# An antibody Fv against a clostridial sporulation protein

Our target is a sporulation protein from Clostridia: MSVSERFMTAMELPGDLSCKAPIITITGPSQVQIENYKSILSYTSEKLIVVTCQGRVILQGKNLEIFHYTTWEMEIKGQILSVMLERV

Our starting binder is an antibody Fv: VH: QVQLVQSGAEVKKPGSSVKVSCKASGGTFISDVDSWVRQAPGQGLEYLGYIIPGFGATNYNEKFKGRVTITADKSTSTAYMELSSLRSEDTAVYYCARNIFPKYDGEKPENVWGQGTMVTVSS VL: DVVMTQSPLSLPVTLGQPASISCRSSQSLVRRSGNNHLNWFQQRPGQSPRRLIYKGSDRASGVPDRFSGSGSGTDFTLKISRVEAEDVGVYYCMQDFQRPHTFGQGTKLEIK

The predicted pose of the binder on its target:
């Protein structure tokens, strides 16, 4: 399944009363943890876009690295410039 | 039904390298992490590392410092683990495991394992 | 590295009786969400491992409800309410809280 197919499938999910809200933890200017995400939409050293059931989480920065990754949580390190919540 | 099929057993000499393959068969799925784990005879499980195949991001257990390389070929649904500078203590069964990506709330993640590949390192 | 310590290492159990396996981590595995990054795997003789429990207490797909996980932080327990013959094997806890992911030593469950 292609990346765009994953994106379309994830983006087509309605806001759902049963969905778990994303939990985003920002630790200083260098670390972000995201729990309850659905998929990674885009990942570069300057930008990470993560899909959740409530919309997108958009990280912008420099030298961004997914430092640790599981099905339940990702940990991003780098110079975090912004974290934006793009609602559906 | 998705199954992971690994390459066959290998007998190697110390100092050489081995490359184990892991291919999905029996269906189409999206894997979000391809992990590699080994088990020496009569011993427990030891984590080697993983790859996020859509993005090529890898993470390795530092114990293997530079000796392990994990790659993935999305077009063939195949992941590879290569271990270099082999030693006798690398004798083990090597497993691949894949997490199948949950698409919807309420879906449980699935964790599918290959059958294992015995690698024997002896002179 | 996070050290995972299991007890007991050998567990003989009578068929139909409960079994309990303990796993202790060298540091907390809980995030602010309350999620515990602790998994339990079963490896039957001659087979590949399979996941039984994730997030400390959630059963994986197809796992019978006689298996349950509990605990939080550093102390976790896997319970089998009534042991069946097919439960023979080695059980491992595994943390995915931080890299590298690490396993406990394993607990060999046998029918006595």
């Amino acid at each position: 399944m292609s990346v765009s197919e994953r994106f379309m499938t994830a983006m087509e999910l309605p806001g759902d009363l049963s969905c778990k809200a994303p939990i985003i933890t920002i630790t200083g200017p260098s670390q972000v943890q995201i729990e309850n995400y659905k998929s990674i939409l885009s990942y570069t050293s300057e930008k990470l876009i993560v899909v959740t059931c409530q919309g997108r989480v958009i990280l912008q920065g420099k030298n961004l690295e997914i430092f640790h990754y599981t099905t339940w949580e990702m940990e991003i390190k780098g110079q975090i410039l912004s974290v934006m919540l793009e609602r559906v | 039904q998705v199954q992971l099929v690994q390459s066959g057993a290998e007998v190697k000499k110390p100092g050489s390298s081995v490359k184990v393959s892991c291919k999905a068969s029996g269906g189409t799925f999206i894997s979000d992490v391809d992990s590699w784990v080994r088990q020496a005879p009569g011993q427990g499980l030891e984590y080697l590392g993983y790859i996020i195949p859509g993005f090529g991001a890898t993470n390795y257990n530092e114990k293997f410092k530079g000796r392990v390389t994990i790659t993935a070929d999305k077009s063939t649904s195949t992941a590879y683990m290569e271990l270099s500078s082999l030693r006798s203590e690398d004798t083990a069964v090597y497993y691949c495991a894949r997490n199948i990506f949950p698409k919807y709330d309420g879906e449980k993640p699935e964790n599918v394992w290959g059958q294992g590949t015995m690698v024997t390192v002896s002179s | 590295d996070v050290v995972m310590t299991q007890s007991p290492l050998s567990l003989p159990v009578t068929l139909g009786q409960p079994a309990s396996i303990s796993c202790r981590s060298s540091q907390s595995l809980v995030r602010r969400s309350g999620n515990n990054h602790l998994n339990w795997f079963q490896q039957r003789p001659g087979q590949s491992p399979r996941r039984l429990i994730y997030k400390g207490s959630d059963r994986a797909s197809g796992v019978p409800d006689r298996f349950s996980g509990s605990g939080s932080g550093t102390d976790f327990t896997l319970k089998i309410s009534r042991v069946e013959a097919e439960d023979v094997g080695v059980y491992y806890c595994m943390q995915d809280f931080q890299r590298p992911h690490t396993f406990g030593q394993g607990t060999k469950l046998e029918i006595k």

HC and LC mark the binder's heavy and light chains, and residues without either label belong to the target. Numbering is sequential along each chain.

The site is mostly strands. Residues E65 to E73 run beneath both antibody chains, with I40 to Y43 on the HC side and I23 and E35 on the LC side, while CDR-H3 reaches over to S18, C19 and K20. Every structure here is predicted, and every binding outcome is computed from those structures rather than measured.

Each trial makes replacements in the parent sequence, the best design so far, and is compared with it.

## The heavy-chain loops

Trial 1 is HC F29→N + HC G106→S, and predicted binding is improved. Neither residue at HC 29 keeps a lasting contact with the target. HC G106 has none either, but with serine there, the backbone hydrogen bonds to D16 and S18. Serine is less flexible than glycine and may settle the loop, although we cannot rule out an indirect effect from HC 29. Both replacements enter the parent sequence.

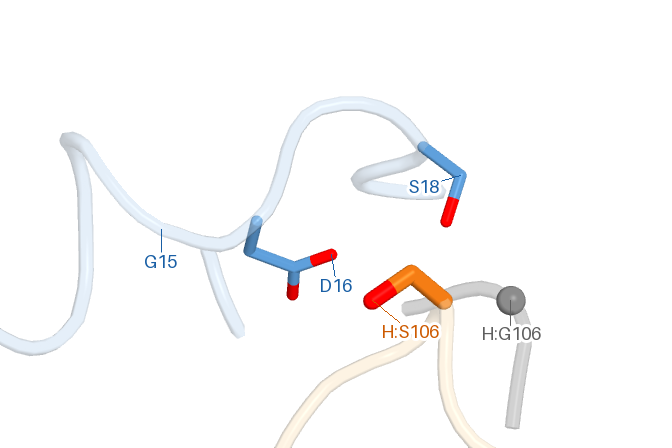
HC G106→S is shown near G15, D16 and S18, with the old residue gray, the new one orange and target residues blue. Each close-up shows one of several predicted models, with close polar atoms joined by dashes; the text follows the consensus of the predictions, so the two can differ.

In trial 2, HC F55→Y + HC D105→P, predicted binding is reduced. The tyrosine keeps the ring's packing against I40, S42 and Y43 and adds hydrogen bonds to the backbone of I40 and L41. Proline, however, gives up everything HC D105 does: packing on S18 and C19, hydrogen bonds with S18 and the K20 backbone, and a salt bridge to K38. That loss probably outweighs anything the hydroxyl adds. We keep the parent sequence.

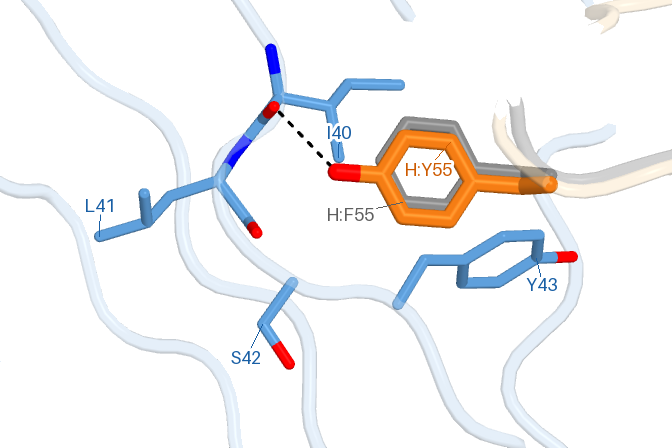
HC F55→Y appears beside I40, L41, S42 and Y43.

## Around Y69, T71 and W72

Trial 3 brings HC F101→M + LC H37→I and improves predicted binding. HC F101 rests on Y37 and T71, and the more flexible methionine reaches K38 as well. LC H37 lies against W72 and E73, whereas isoleucine touches only W72. Nearby, HC D105 gains packing on K20, and LC H101 on H68. Nonpolar chains may fit this surface more easily than rings, but we cannot divide the credit. Both are carried forward.

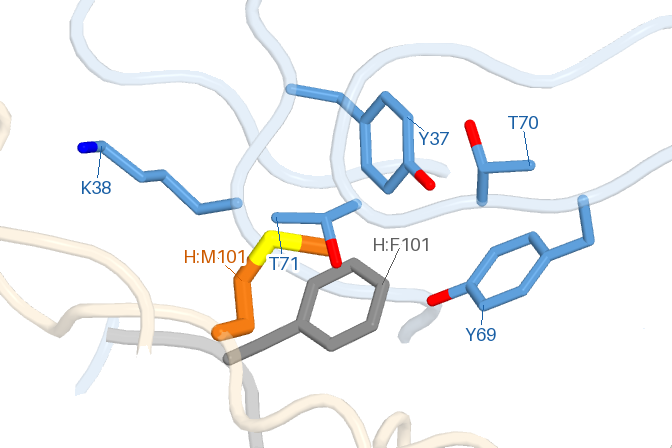
HC F101→M is drawn with Y37, K38, Y69, T70 and T71.

With trial 4, HC V33→A + LC S33→P + LC P100→N, predicted binding is improved again. Alanine still meets Y69, as the valine does. The proline forfeits the serine's hydrogen bond to E35, and LC 100 has no regular contact before or after. These direct contacts do not explain the gain. Perhaps the loops sit differently, since HC S31 now reaches I40, HC F55 reaches L41 and LC R31 reaches Q33, while LC H101 stops packing on H68. All three replacements join the parent sequence.

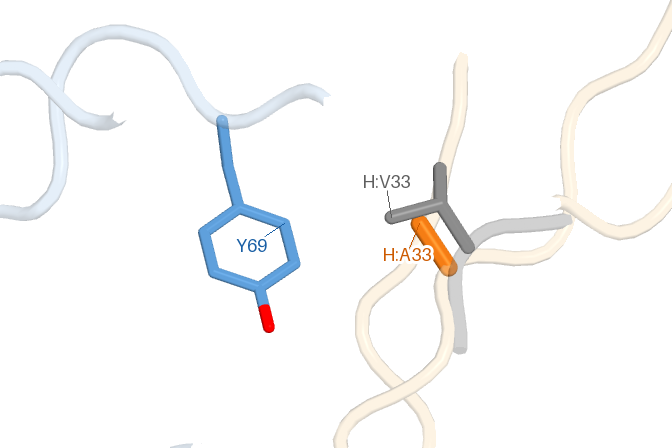
HC V33→A is shown next to Y69.

## The surface from E35 to E73

Trial 5, LC R31→H + LC N39→Y, sharply reduces predicted binding. The arginine lies along Q33 and E73 and forms a salt bridge with E73. Histidine, shorter and usually neutral, offers E73 a hydrogen bond instead and leans on E35 and W72. LC 39 goes from grazing W72 to grazing T71. The whole binder shifts, taking HC I52 off I40 and I66 and HC M101 off Y37. Either the lost charge or the added bulk could be responsible, and neither replacement is kept.

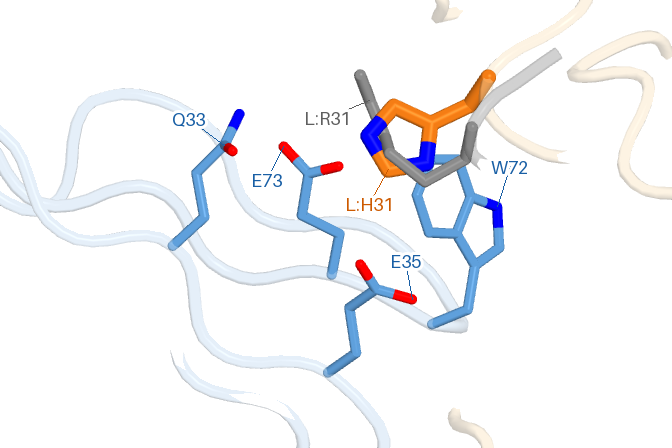
LC R31→H appears with Q33, E35, W72 and E73.

For trial 6, HC Y104→L + LC N39→F, predicted binding is also greatly reduced. HC Y104 only brushes K38, while leucine packs on K20, N36 and W72. Yet LC 39 again trades a faint contact with W72 for one with T71, the binder shifts, and HC I52 and HC M101 lose the same partners as in trial 5. Both trials put an aromatic ring at LC 39, which suggests that bulk there disturbs how the Fv sits. The parent sequence stands.

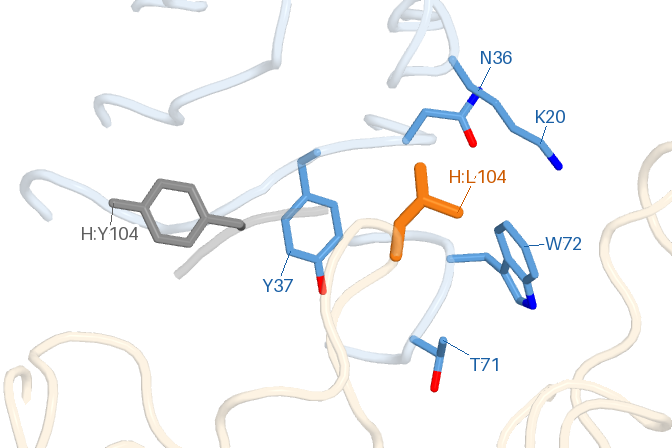
HC Y104→L is drawn with K20, N36, Y37, T71 and W72, with the old binder overlaid on the new pose.

Trial 7 is HC M101→F + LC I37→H, and predicted binding is reduced. Phenylalanine keeps Y37 and T71 but exchanges K38 for Y69. Histidine keeps W72 and adds packing and a hydrogen bond with E73. Around W72, HC P109 and LC R51 lose contact while LC N35 gains it. This reverses trial 3 in a newer background and agrees with it: the methionine and isoleucine pair is favored, even over an added hydrogen bond, and stays.

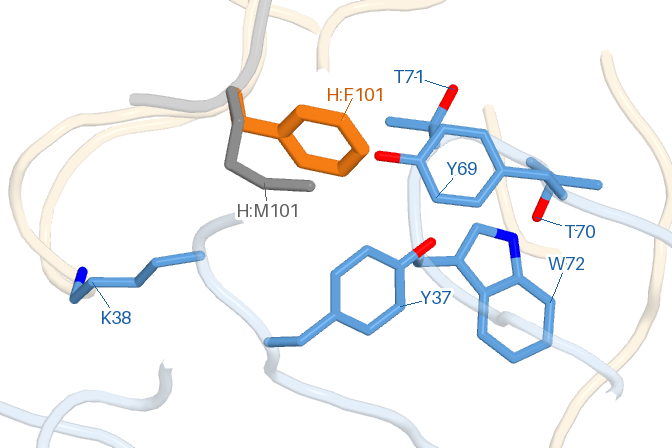
HC M101→F is shown among Y37, K38, Y69, T70, T71 and W72.

In trial 8, LC R32→L + LC Y54→R, we see reduced predicted binding. LC R32 packs on I23 and E35, hydrogen bonds to T25 and pairs its charge with E35. Leucine retains only the E35 packing. Meanwhile, the tyrosine ring against W72 gives way to an arginine that hardly reaches it. Each replacement removes chemistry that suits its partner, so both may contribute, and we leave them behind.

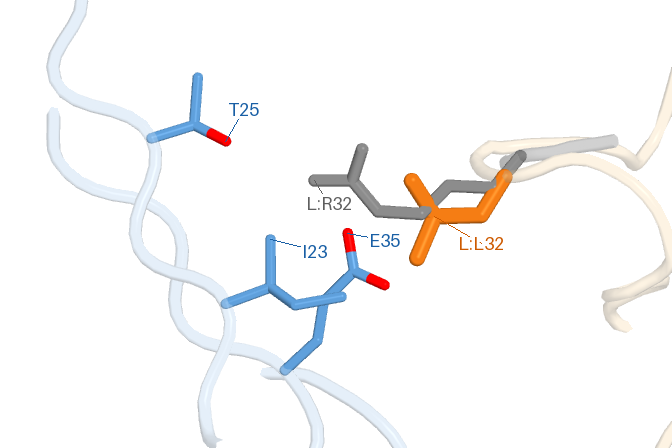
LC R32→L appears beside I23, T25 and E35.

## The K20 loop and the I40 strand

Trial 9, HC D105→Q + HC S106→N, leaves predicted binding essentially unchanged. Glutamine loses the K38 salt bridge and moves its packing from C19 and K20 to S18, but preserves the hydrogen bond to the K20 backbone. HC S106 only skims S18 in this parent sequence, and with asparagine the backbone hydrogen bonds to it. The salt bridge therefore seems dispensable, or at least can be compensated for. With no gain, the parent sequence is retained.

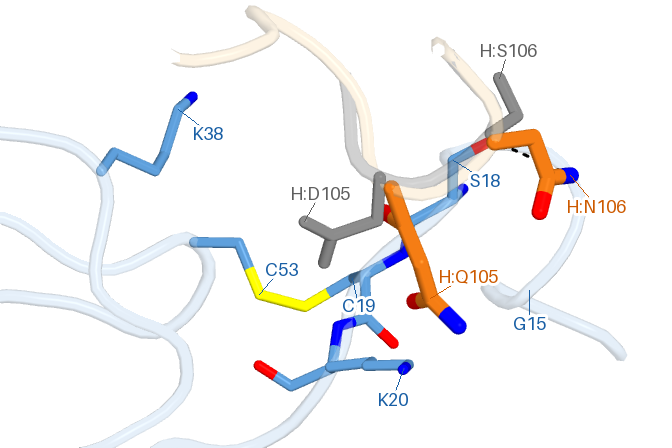
HC D105→Q + HC S106→N are drawn with G15, S18, C19, K20, K38 and C53.

Trial 10 pairs HC S31→G + HC P102→E, and predicted binding is reduced. The serine sits against S39 and I40, and its backbone hydrogen bonds to Y69. Glycine holds none of these contacts. HC P102 merely grazes K38, and glutamate finds no stable partner despite that nearby positive charge. HC M101 also comes away from Y37 and K38. Both replacements allow more backbone motion, which may loosen the loops. Neither is adopted.

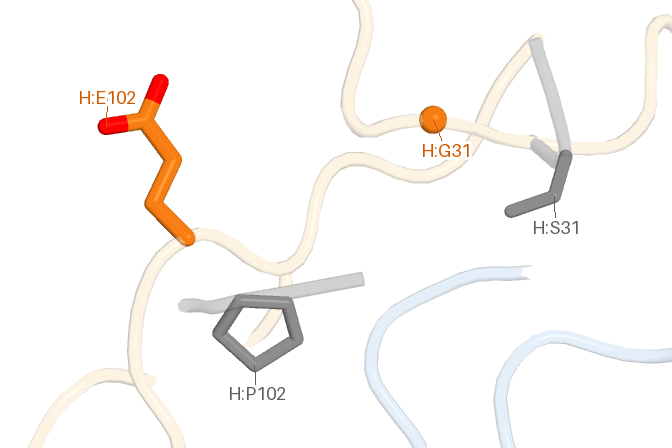
HC S31→G + HC P102→E are shown with the old binder overlaid on the new pose and no target residue near enough to draw.

With HC F55→L + HC A57→F + HC D105→W, trial 11 gives reduced predicted binding. HC F55 spans I40 through Y43, but leucine covers only Y43. The new ring at HC 57 turns a marginal contact with Y43 into packing on Y43, E65 and I66. Tryptophan finds K38, T52 and C53 and bonds through its backbone to S18, but lacks the aspartate's salt bridge and K20 hydrogen bond. The new contacts apparently do not repay the lost ones, and the parent sequence stays.

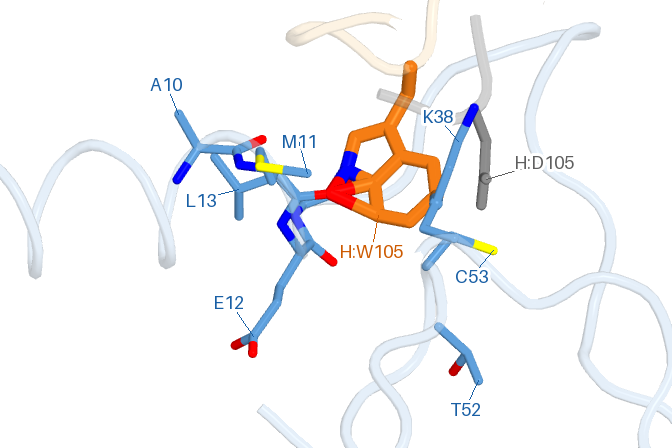
HC D105→W appears with A10, M11, E12, L13, K38, T52 and C53, with the old binder overlaid on the new pose.

## Along F67 to E73

Trial 12 is HC N29→V + HC M101→F, and predicted binding is strongly reduced. HC 29 remains without a lasting contact. Phenylalanine keeps only T71 of the methionine's partners, losing Y37 and K38, and HC D105 stops packing on K20. The direction matches trial 7, but the contacts do not fully explain the larger drop, and HC 29 may matter indirectly. We discard both replacements.

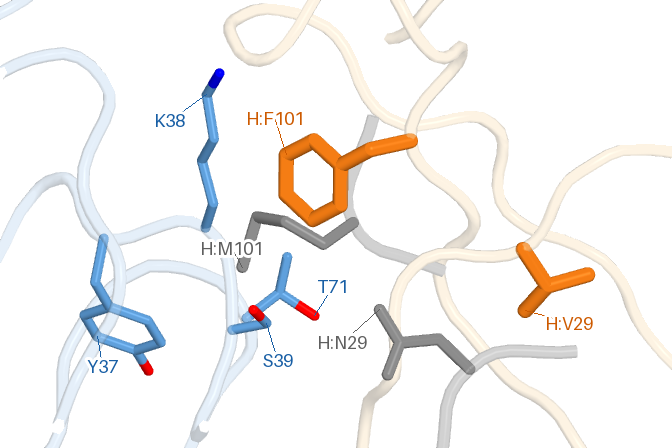
HC M101→F + HC N29→V are shown with Y37, K38, S39 and T71.

Trial 13, HC A33→W + HC M101→E + HC Y104→D, reduces predicted binding. Tryptophan keeps the alanine's Y69 contact, extends to T70 and hydrogen bonds to T71. Glutamate stays on T71 and bonds to Y69, but leaves Y37 and K38. Aspartate loses the tyrosine's light touch on K38. Placing a charge where methionine packs may be costly, though the three effects cannot be separated. None is carried forward.

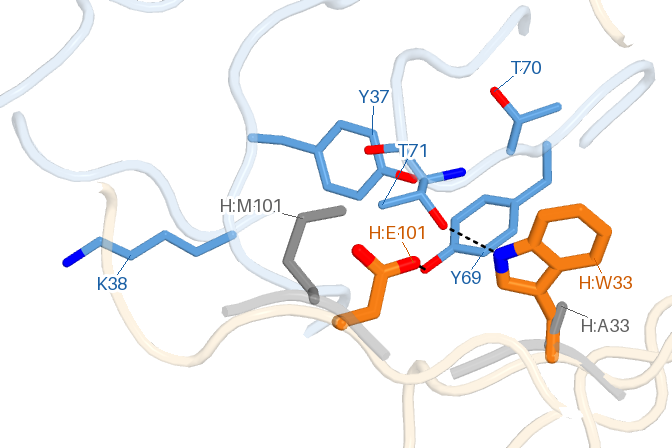
HC M101→E + HC A33→W are drawn with Y37, K38, Y69, T70 and T71.

In trial 14, LC I37→L + LC Q98→L, predicted binding is about unchanged. At LC 37, leucine keeps the W72 contact and adds E73. At LC 98, a backbone hydrogen bond to H68 fades to a glancing contact. Both replacements may be tolerated, or their effects may cancel. We stay with the parent sequence.

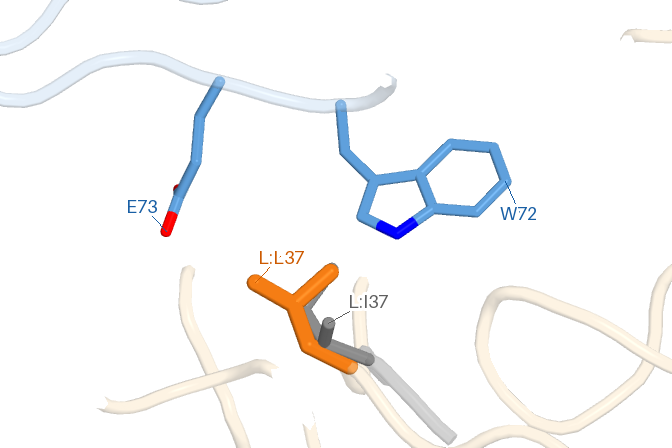
LC I37→L appears next to W72 and E73.

Trial 15 makes LC R31→T + LC R99→M, and predicted binding is greatly reduced. Threonine loses the arginine's Q33 packing and E73 salt bridge. LC R99 lies on F67 and H68 and hydrogen bonds to the F67 backbone, whereas methionine scarcely meets H68. The binder shifts, and across the interface HC S31 loses S39, I40 and Y69. One or both arginines probably help hold the Fv in position, and both remain.

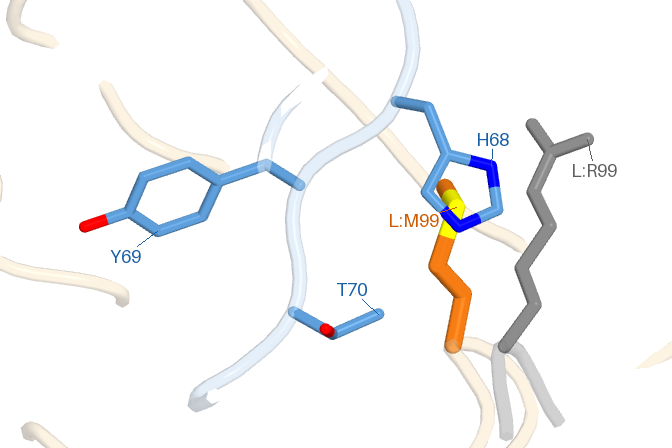
LC R99→M is shown with H68, Y69 and T70, with the old binder overlaid on the new pose.

## The whole interface

The best design comes from trial 4, with predicted binding greatly improved over the start. It carries HC F29→N + HC V33→A + HC F101→M + HC G106→S + LC S33→P + LC H37→I + LC P100→N.

Here is its sequence: VH: QVQLVQSGAEVKKPGSSVKVSCKASGGTNISDADSWVRQAPGQGLEYLGYIIPGFGATNYNEKFKGRVTITADKSTSTAYMELSSLRSEDTAVYYCARNIMPKYDSEKPENVWGQGTMVTVSS VL: DVVMTQSPLSLPVTLGQPASISCRSSQSLVRRPGNNILNWFQQRPGQSPRRLIYKGSDRASGVPDRFSGSGSGTDFTLKISRVEAEDVGVYYCMQDFQRNHTFGQGTKLEIK

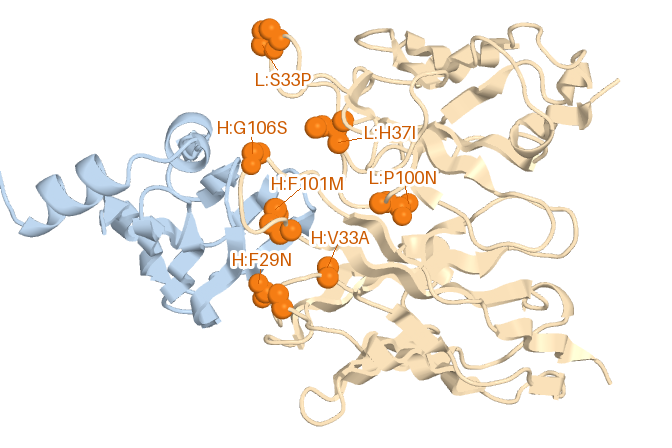
The final complex shows the target in pale blue and the binder in pale orange, with side chains that differ from the start as orange spheres.

So what does this target want? The final interface is confidently modelled, but replacements always come in groups, so preferences at single positions are inferences.

On the LC side, the predictions favor arginines: LC R31 for E73, LC R32 for E35 and LC R99 for the F67 backbone. Around W72, they favor an aliphatic residue at LC 37 and the ring of LC Y54, alongside a hydrogen bond from LC D96.

On the HC side, they favor an aromatic ring at HC 55 across I40 to Y43, and serine at HC 31. Y69 is held by HC Y50, HC I52 and a small residue at HC 33. In CDR-H3, they favor flexible, nonpolar methionine at HC 101 and a polar residue at HC 105 that can bond to the K20 backbone.

The predictions argue against aromatic bulk at LC 39, phenylalanine or glutamate at HC 101, proline or tryptophan at HC 105, and giving up those LC arginines. Here, a new local contact seldom seems to make up for disturbing the ones that seat both chains.